Mutating a nanobody against a Terrabacteria degradation protein

The target is a degradation protein from the Terrabacteria group, possibly a single domain of it: MMGQAVDTRSLPVMPFGPFTLRPFAGDQLMLVRVEAPAGAKTPAHAHPHEQMCLVISGRLRFRIGDEERVLGPFEAIHIPSGMEHEAEALEAVVFYDIFHPVREDYLERLAASDECA

The starting nanobody, numbered sequentially rather than by an antibody scheme: DVQLVESGGGLVQAGGSLRLSCAASGFTLDDYNLYWGRQAPGKGREWVSGIYRRGARKAYASSVKGRFTISRDNAKNTLYLQMNNLKPEDTALYYCVKSQVDEEEEDDLSWFLFYWGQGTQVTVSS

All structures and outcomes here are computed, not measured.

1. Y35F and F112H together send computed binding sharply down. In the starting nanobody, Y35 in CDR1 rests against target P48 and H49, while F112 in CDR3 sits among target F16, T42, P43 and H45. The mutant cannot be placed reliably, so its contacts are unknown. Histidine may be too polar for that largely nonpolar patch, though the missing Y35 hydroxyl could also matter. The starting sequence remains the working design.

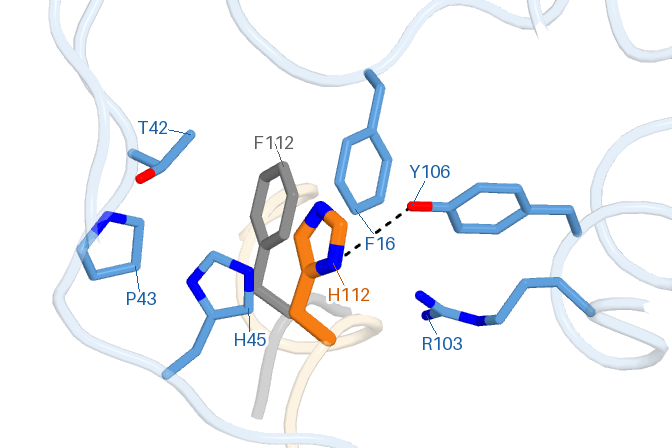
F112H beside target F16, T42, P43 and H45, with the old side chain gray, the new one orange and the target's residues blue. The close-ups each come from a single predicted structure, whose polar contacts are dashed; the text follows the consensus of the predictions, so the two can differ.

2. R57N with D108G is predicted to be deleterious. R57 in CDR2 forms a salt bridge with target E104, and D108 in CDR3 forms one with target R109. Neither replacement is charged, and glycine also makes the loop more flexible. The modelled binding mode becomes uncertain, and either mutation could be responsible. Both are dropped.

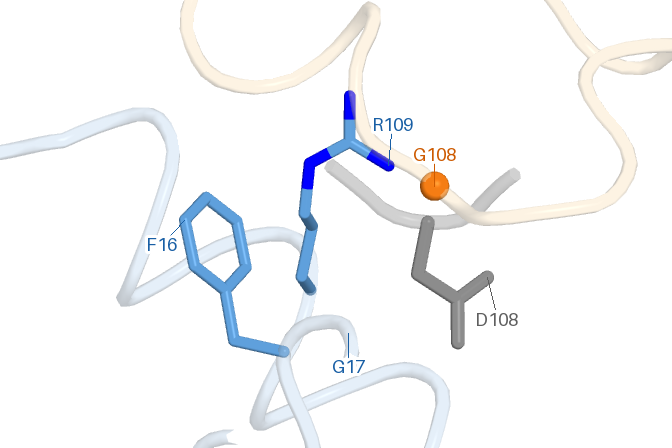
D108G with target F16, G17 and R109.

3. Predicted affinity decreases with Y52L and L109I. Leucine in CDR2 still lies against target E104, and isoleucine in CDR3 still meets target P43, just as the original residues do. Elsewhere, framework R45 loses its hydrogen bond to the backbone of target G82. The new shapes may fit less snugly, but the contacts offer no clear explanation. The working design is unchanged.

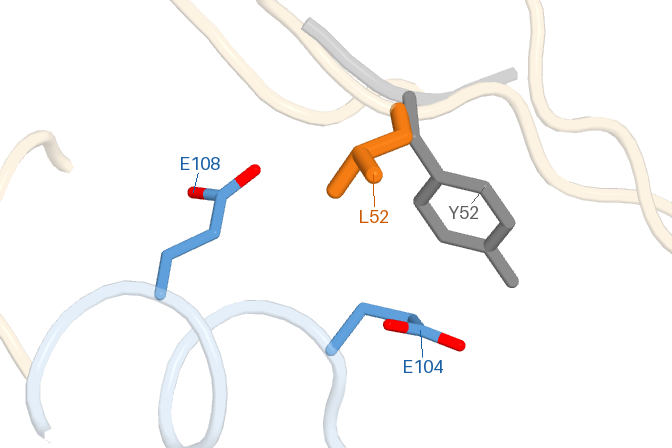
Y52L near target E104 and E108.

4. The pair L109N and F114T is predicted to destabilize the complex greatly. L109 normally covers target P43, and the ring of F114, also in CDR3, lies against target H47, P48, H49 and R103. The mutant has no trustworthy placement. Proline and histidine rings offer good surfaces for nonpolar packing, which small polar side chains probably cover poorly. Neither mutation is kept.

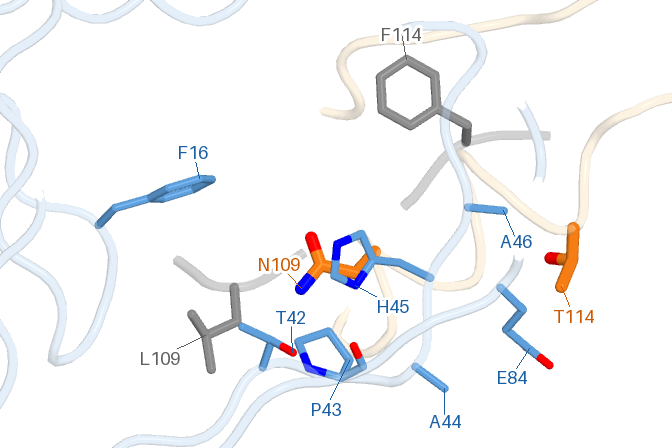
F114T and L109N laid onto the earlier design's pose, with target P43, A44, H45 and A46.

5. N33R plus F114G is computed to be highly unfavorable. N33 in CDR1 hydrogen bonds to target E108. Arginine could in principle pair with that glutamate, but the prediction is too uncertain to show whether it does. Glycine removes the entire ring that meets target H47 through H49, a likely source of trouble. The pair is discarded.

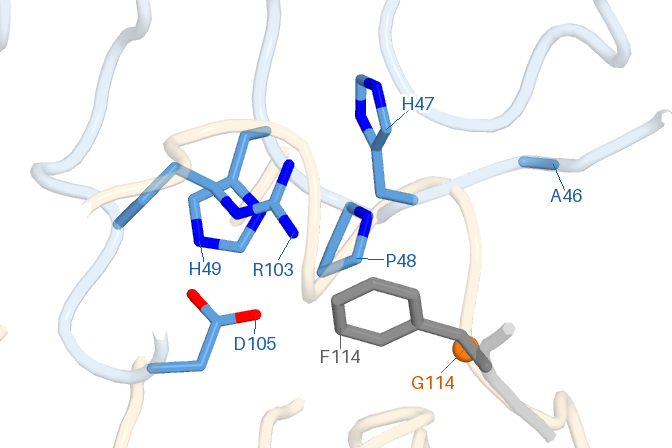
F114G laid onto the earlier design's pose, with target H47, P48, H49 and R103.

6. With Y52R and L113W, computed binding goes down steeply. Y52 leans on target E104, whereas L113 in CDR3 only grazes target A44 and H45. No dependable complex emerges. Arginine looks complementary to E104, but the binder already has R53 and R57 nearby, and tryptophan may be too bulky at 113. Both ideas are guesses, and the working design stays as it is.

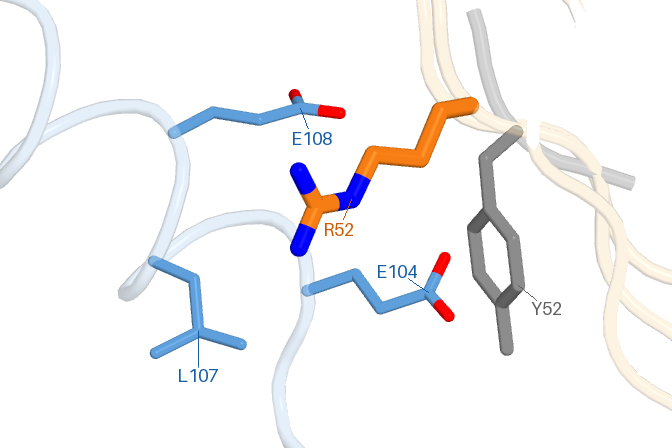
Y52R near target E104, L107 and E108.

7. Y52F and R57Y bring a large decrease in predicted affinity. Both original residues engage target E104, Y52 by packing and R57 through its salt bridge. The mutations remove a hydroxyl and a positive charge, plausibly leaving that carboxylate with poorer partners, although the new arrangement cannot be modelled with confidence. Neither carries forward.

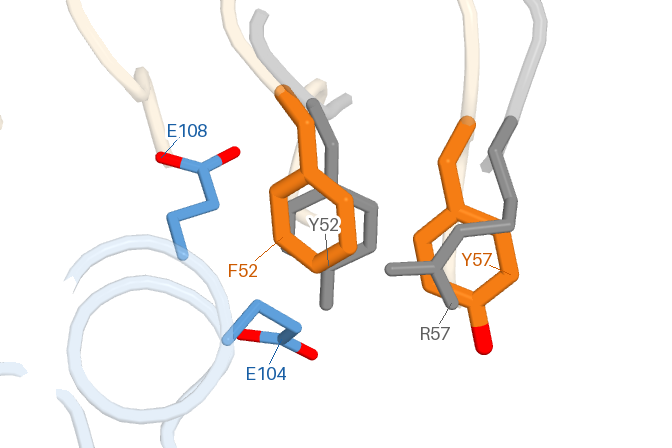
Y52F and R57Y with target E104 and E108.

8. Combining Y52N with F114Y is computed to be unfavorable. Asparagine still touches target E104. Y114 keeps target H47, P48 and H49, gives up R103 and adds a hydrogen bond to D105. That bond does not rescue the design, perhaps because asparagine offers much less surface than tyrosine at 52. The starting sequence is still the working design.

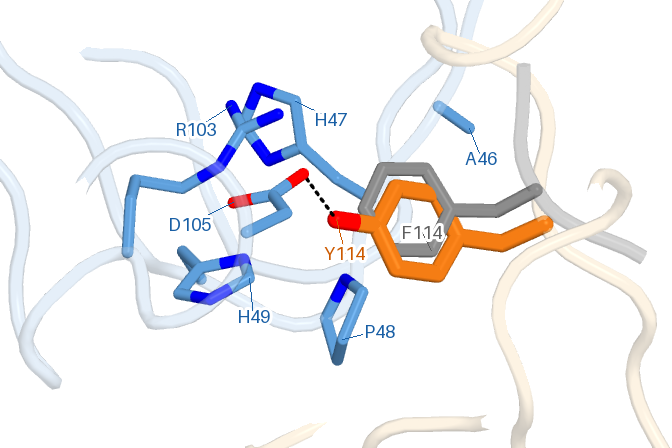
F114Y with target H47, P48, H49, R103 and D105.

9. With D108Y and F114Y, computed binding goes up steeply. Position 108 trades its salt bridge with target R109 for ring packing against target F16, G17 and P18. Y114 now touches only target H47 and P48, and N33 loses its hydrogen bond to target E108. Burying a nonpolar patch can be worth more than an exposed salt bridge, so Y108 is the likelier contributor, but neither mutation is tested alone. Both enter the working design.

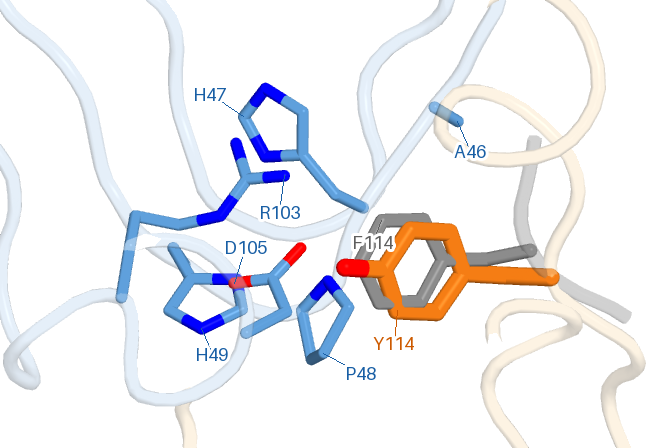
F114Y with target A46, H47, P48 and H49.

10. The CDR3 mutations E103P and W111F are predicted to stabilize the complex. E103 has no lasting contact with the target, while proline there settles against target E108. F111 keeps the tryptophan's neighbors, target F16, D105, Y106 and R109, and adds a backbone hydrogen bond to target R103. Binder V101 also gains contact with target D105, and the backbone of binder E106 hydrogen bonds to target R109. Proline may stiffen the loop and relieve repulsion from this acidic helix, while the smaller ring may let it sit closer. The working design takes both.

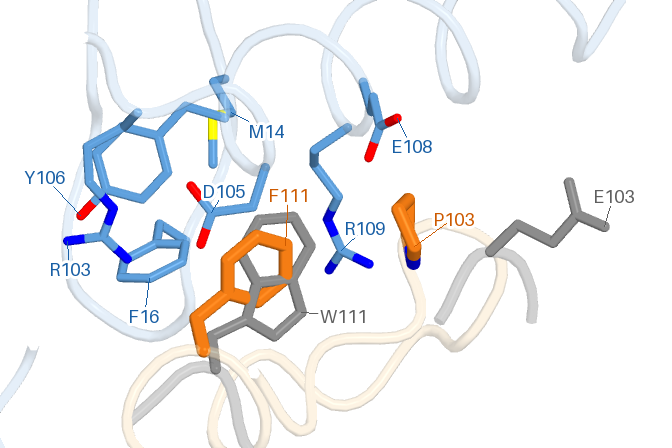
W111F and E103P with target F16, R103, D105, Y106, E108 and R109.

11. F111Y together with Y114I is predicted to be strongly deleterious. Tyrosine at 111 touches the same target F16, D105, Y106 and R109, but the backbone hydrogen bond to target R103 disappears. Isoleucine at 114 merely brushes target A46 and P48, where the tyrosine ring lies against H47 and P48. Both changes suggest a looser CDR3, and neither is kept.

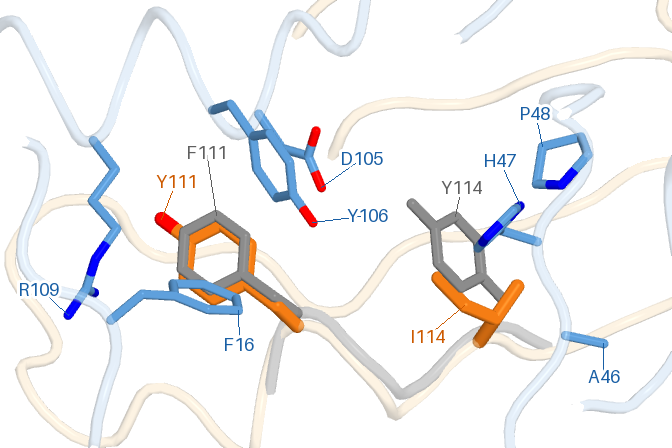
F111Y and Y114I with target F16, H47, P48, D105, Y106 and R109.

12. Y108D and F111W, both returns to starting residues, make predicted affinity decrease sharply. Aspartate hardly reaches target F16, loses G17 and P18, and does not recover its salt bridge. Tryptophan keeps the surrounding packing but lacks the backbone hydrogen bond to target R103, and binder E105 loses its backbone bond to target R109. New contacts from binder R45 to target G82 and from binder L109 to target F16 do not compensate. This supports Y108 and F111 as a pair, and both stay.

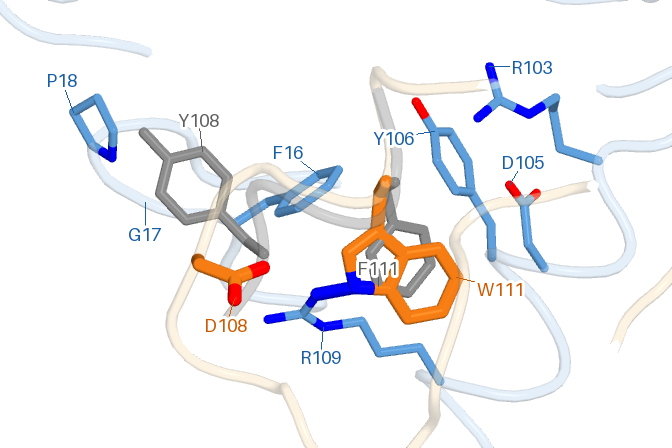
F111W and Y108D with target F16, G17, P18, R103 and R109.

13. A design carrying Y35P and R57G is computed to be very unfavorable. Proline retains target P48 but no longer reaches H49, and glycine leaves target E104 without its salt bridge to position 57. Besides removing contacts, proline and glycine may disturb the strands that support the binding face. The working design keeps Y35 and R57.

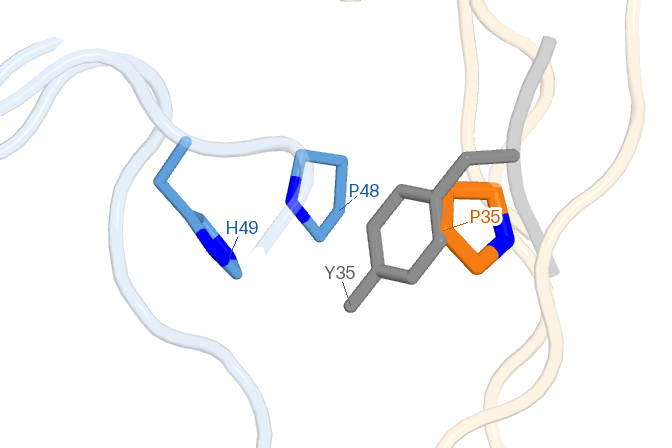
Y35P with target P48 and H49.

14. Computed binding goes down a long way with N33Y and F112S. In the working design N33 only skims target E104, D105 and E108, while F112 still occupies the patch formed by target F16, T42, P43 and H45. The mutant's position is unresolved. Serine would probably leave that patch uncovered, and tyrosine might crowd the acidic helix. Both are set aside.

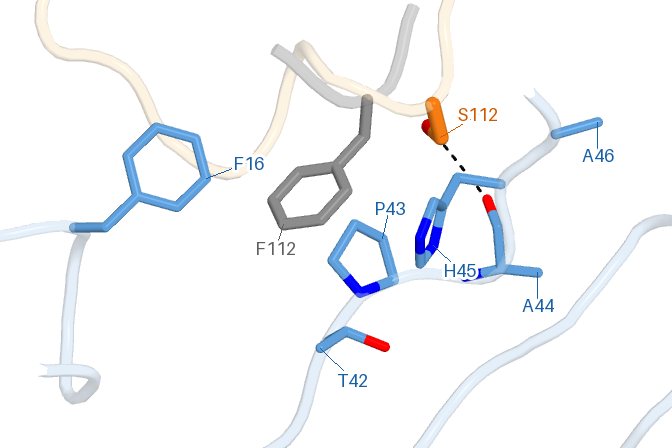
F112S with target F16, T42, P43 and H45.

15. F112Q and Y114N are predicted to destabilize the complex severely. They replace the rings against target F16, T42, P43 and H45 and against target H47 and P48 with polar amides, and no reliable binding mode results. Amides are costly to bury without hydrogen bond partners, which may explain the loss. The working design holds.

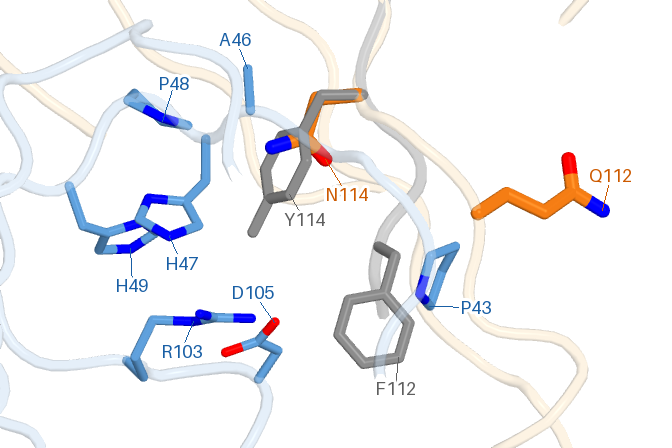
F112Q and Y114N laid onto the earlier design's pose, with target P43, H47, P48 and H49.

16. Under Y35I and Y114F, predicted affinity decreases greatly. Both tyrosines touch target P48, with Y35 also reaching H49 and Y114 reaching H47. The mutant cannot be positioned with any certainty. Since phenylalanine at 114 is compatible with the starting complex, Y35I is the more suspect, though the two are not separated. Neither is adopted.

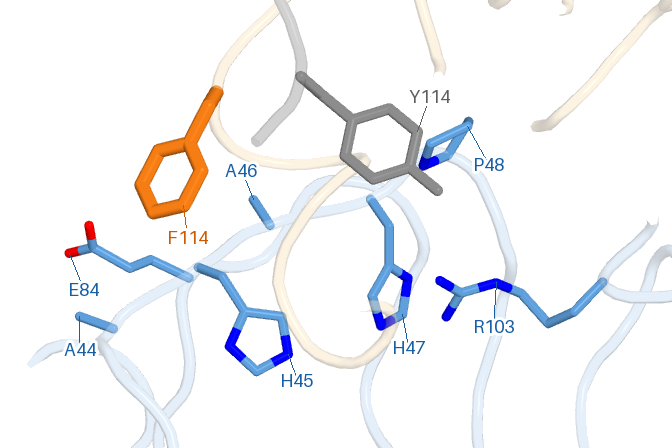
Y114F laid onto the earlier design's pose, with target A46, H47 and P48.

The best design overall is design 10, which carries E103P, D108Y, W111F and F114Y. Its interface is predicted with confidence, and its computed binding is far stronger than that of the start: DVQLVESGGGLVQAGGSLRLSCAASGFTLDDYNLYWGRQAPGKGREWVSGIYRRGARKAYASSVKGRFTISRDNAKNTLYLQMNNLKPEDTALYYCVKSQVDPEEEDYLSFFLYYWGQGTQVTVSS

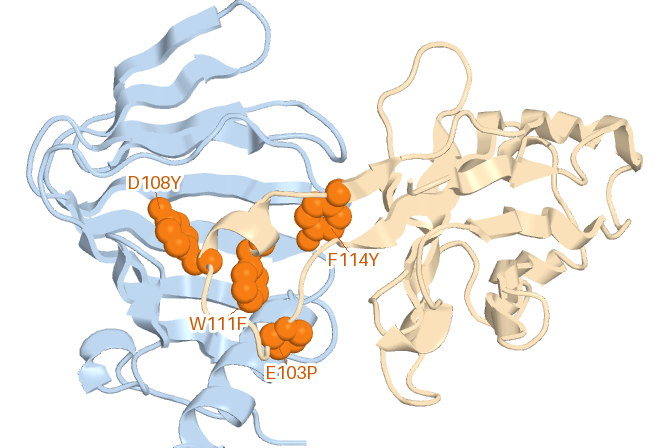
The final complex, with the target pale blue, the binder pale orange and the side chains that differ from the start as orange spheres.

The predictions favor a binder that covers this target's nonpolar loops with aromatic rings, mostly from CDR3. That means tyrosine at 108 over target F16, G17 and P18, phenylalanine at 111 between target F16 and the helix bearing D105, Y106 and R109, and phenylalanine at 112 against target T42, P43 and H45, with L109 alongside. Target P48 is surrounded by binder Y35, V97, Y114 and W116, while framework W47 covers target H100 and P101. The framework tryptophans and V97 are never varied, so their importance is inferred from contacts alone.

Along the target's acidic helix, the favored arrangement keeps binder Y52 and R57 on E104 and R53 on E108, with an uncharged proline at 103 and CDR3 backbone hydrogen bonds to target R103 and R109.

The predictions disfavor designs that replace F112 with a polar residue, take the ring from 114, or change Y35, Y52 or R57. The salt bridge at 108, by contrast, appears expendable when a ring takes its place. Every design changes two positions at once, so these preferences are firmer as combinations than as rules for single residues.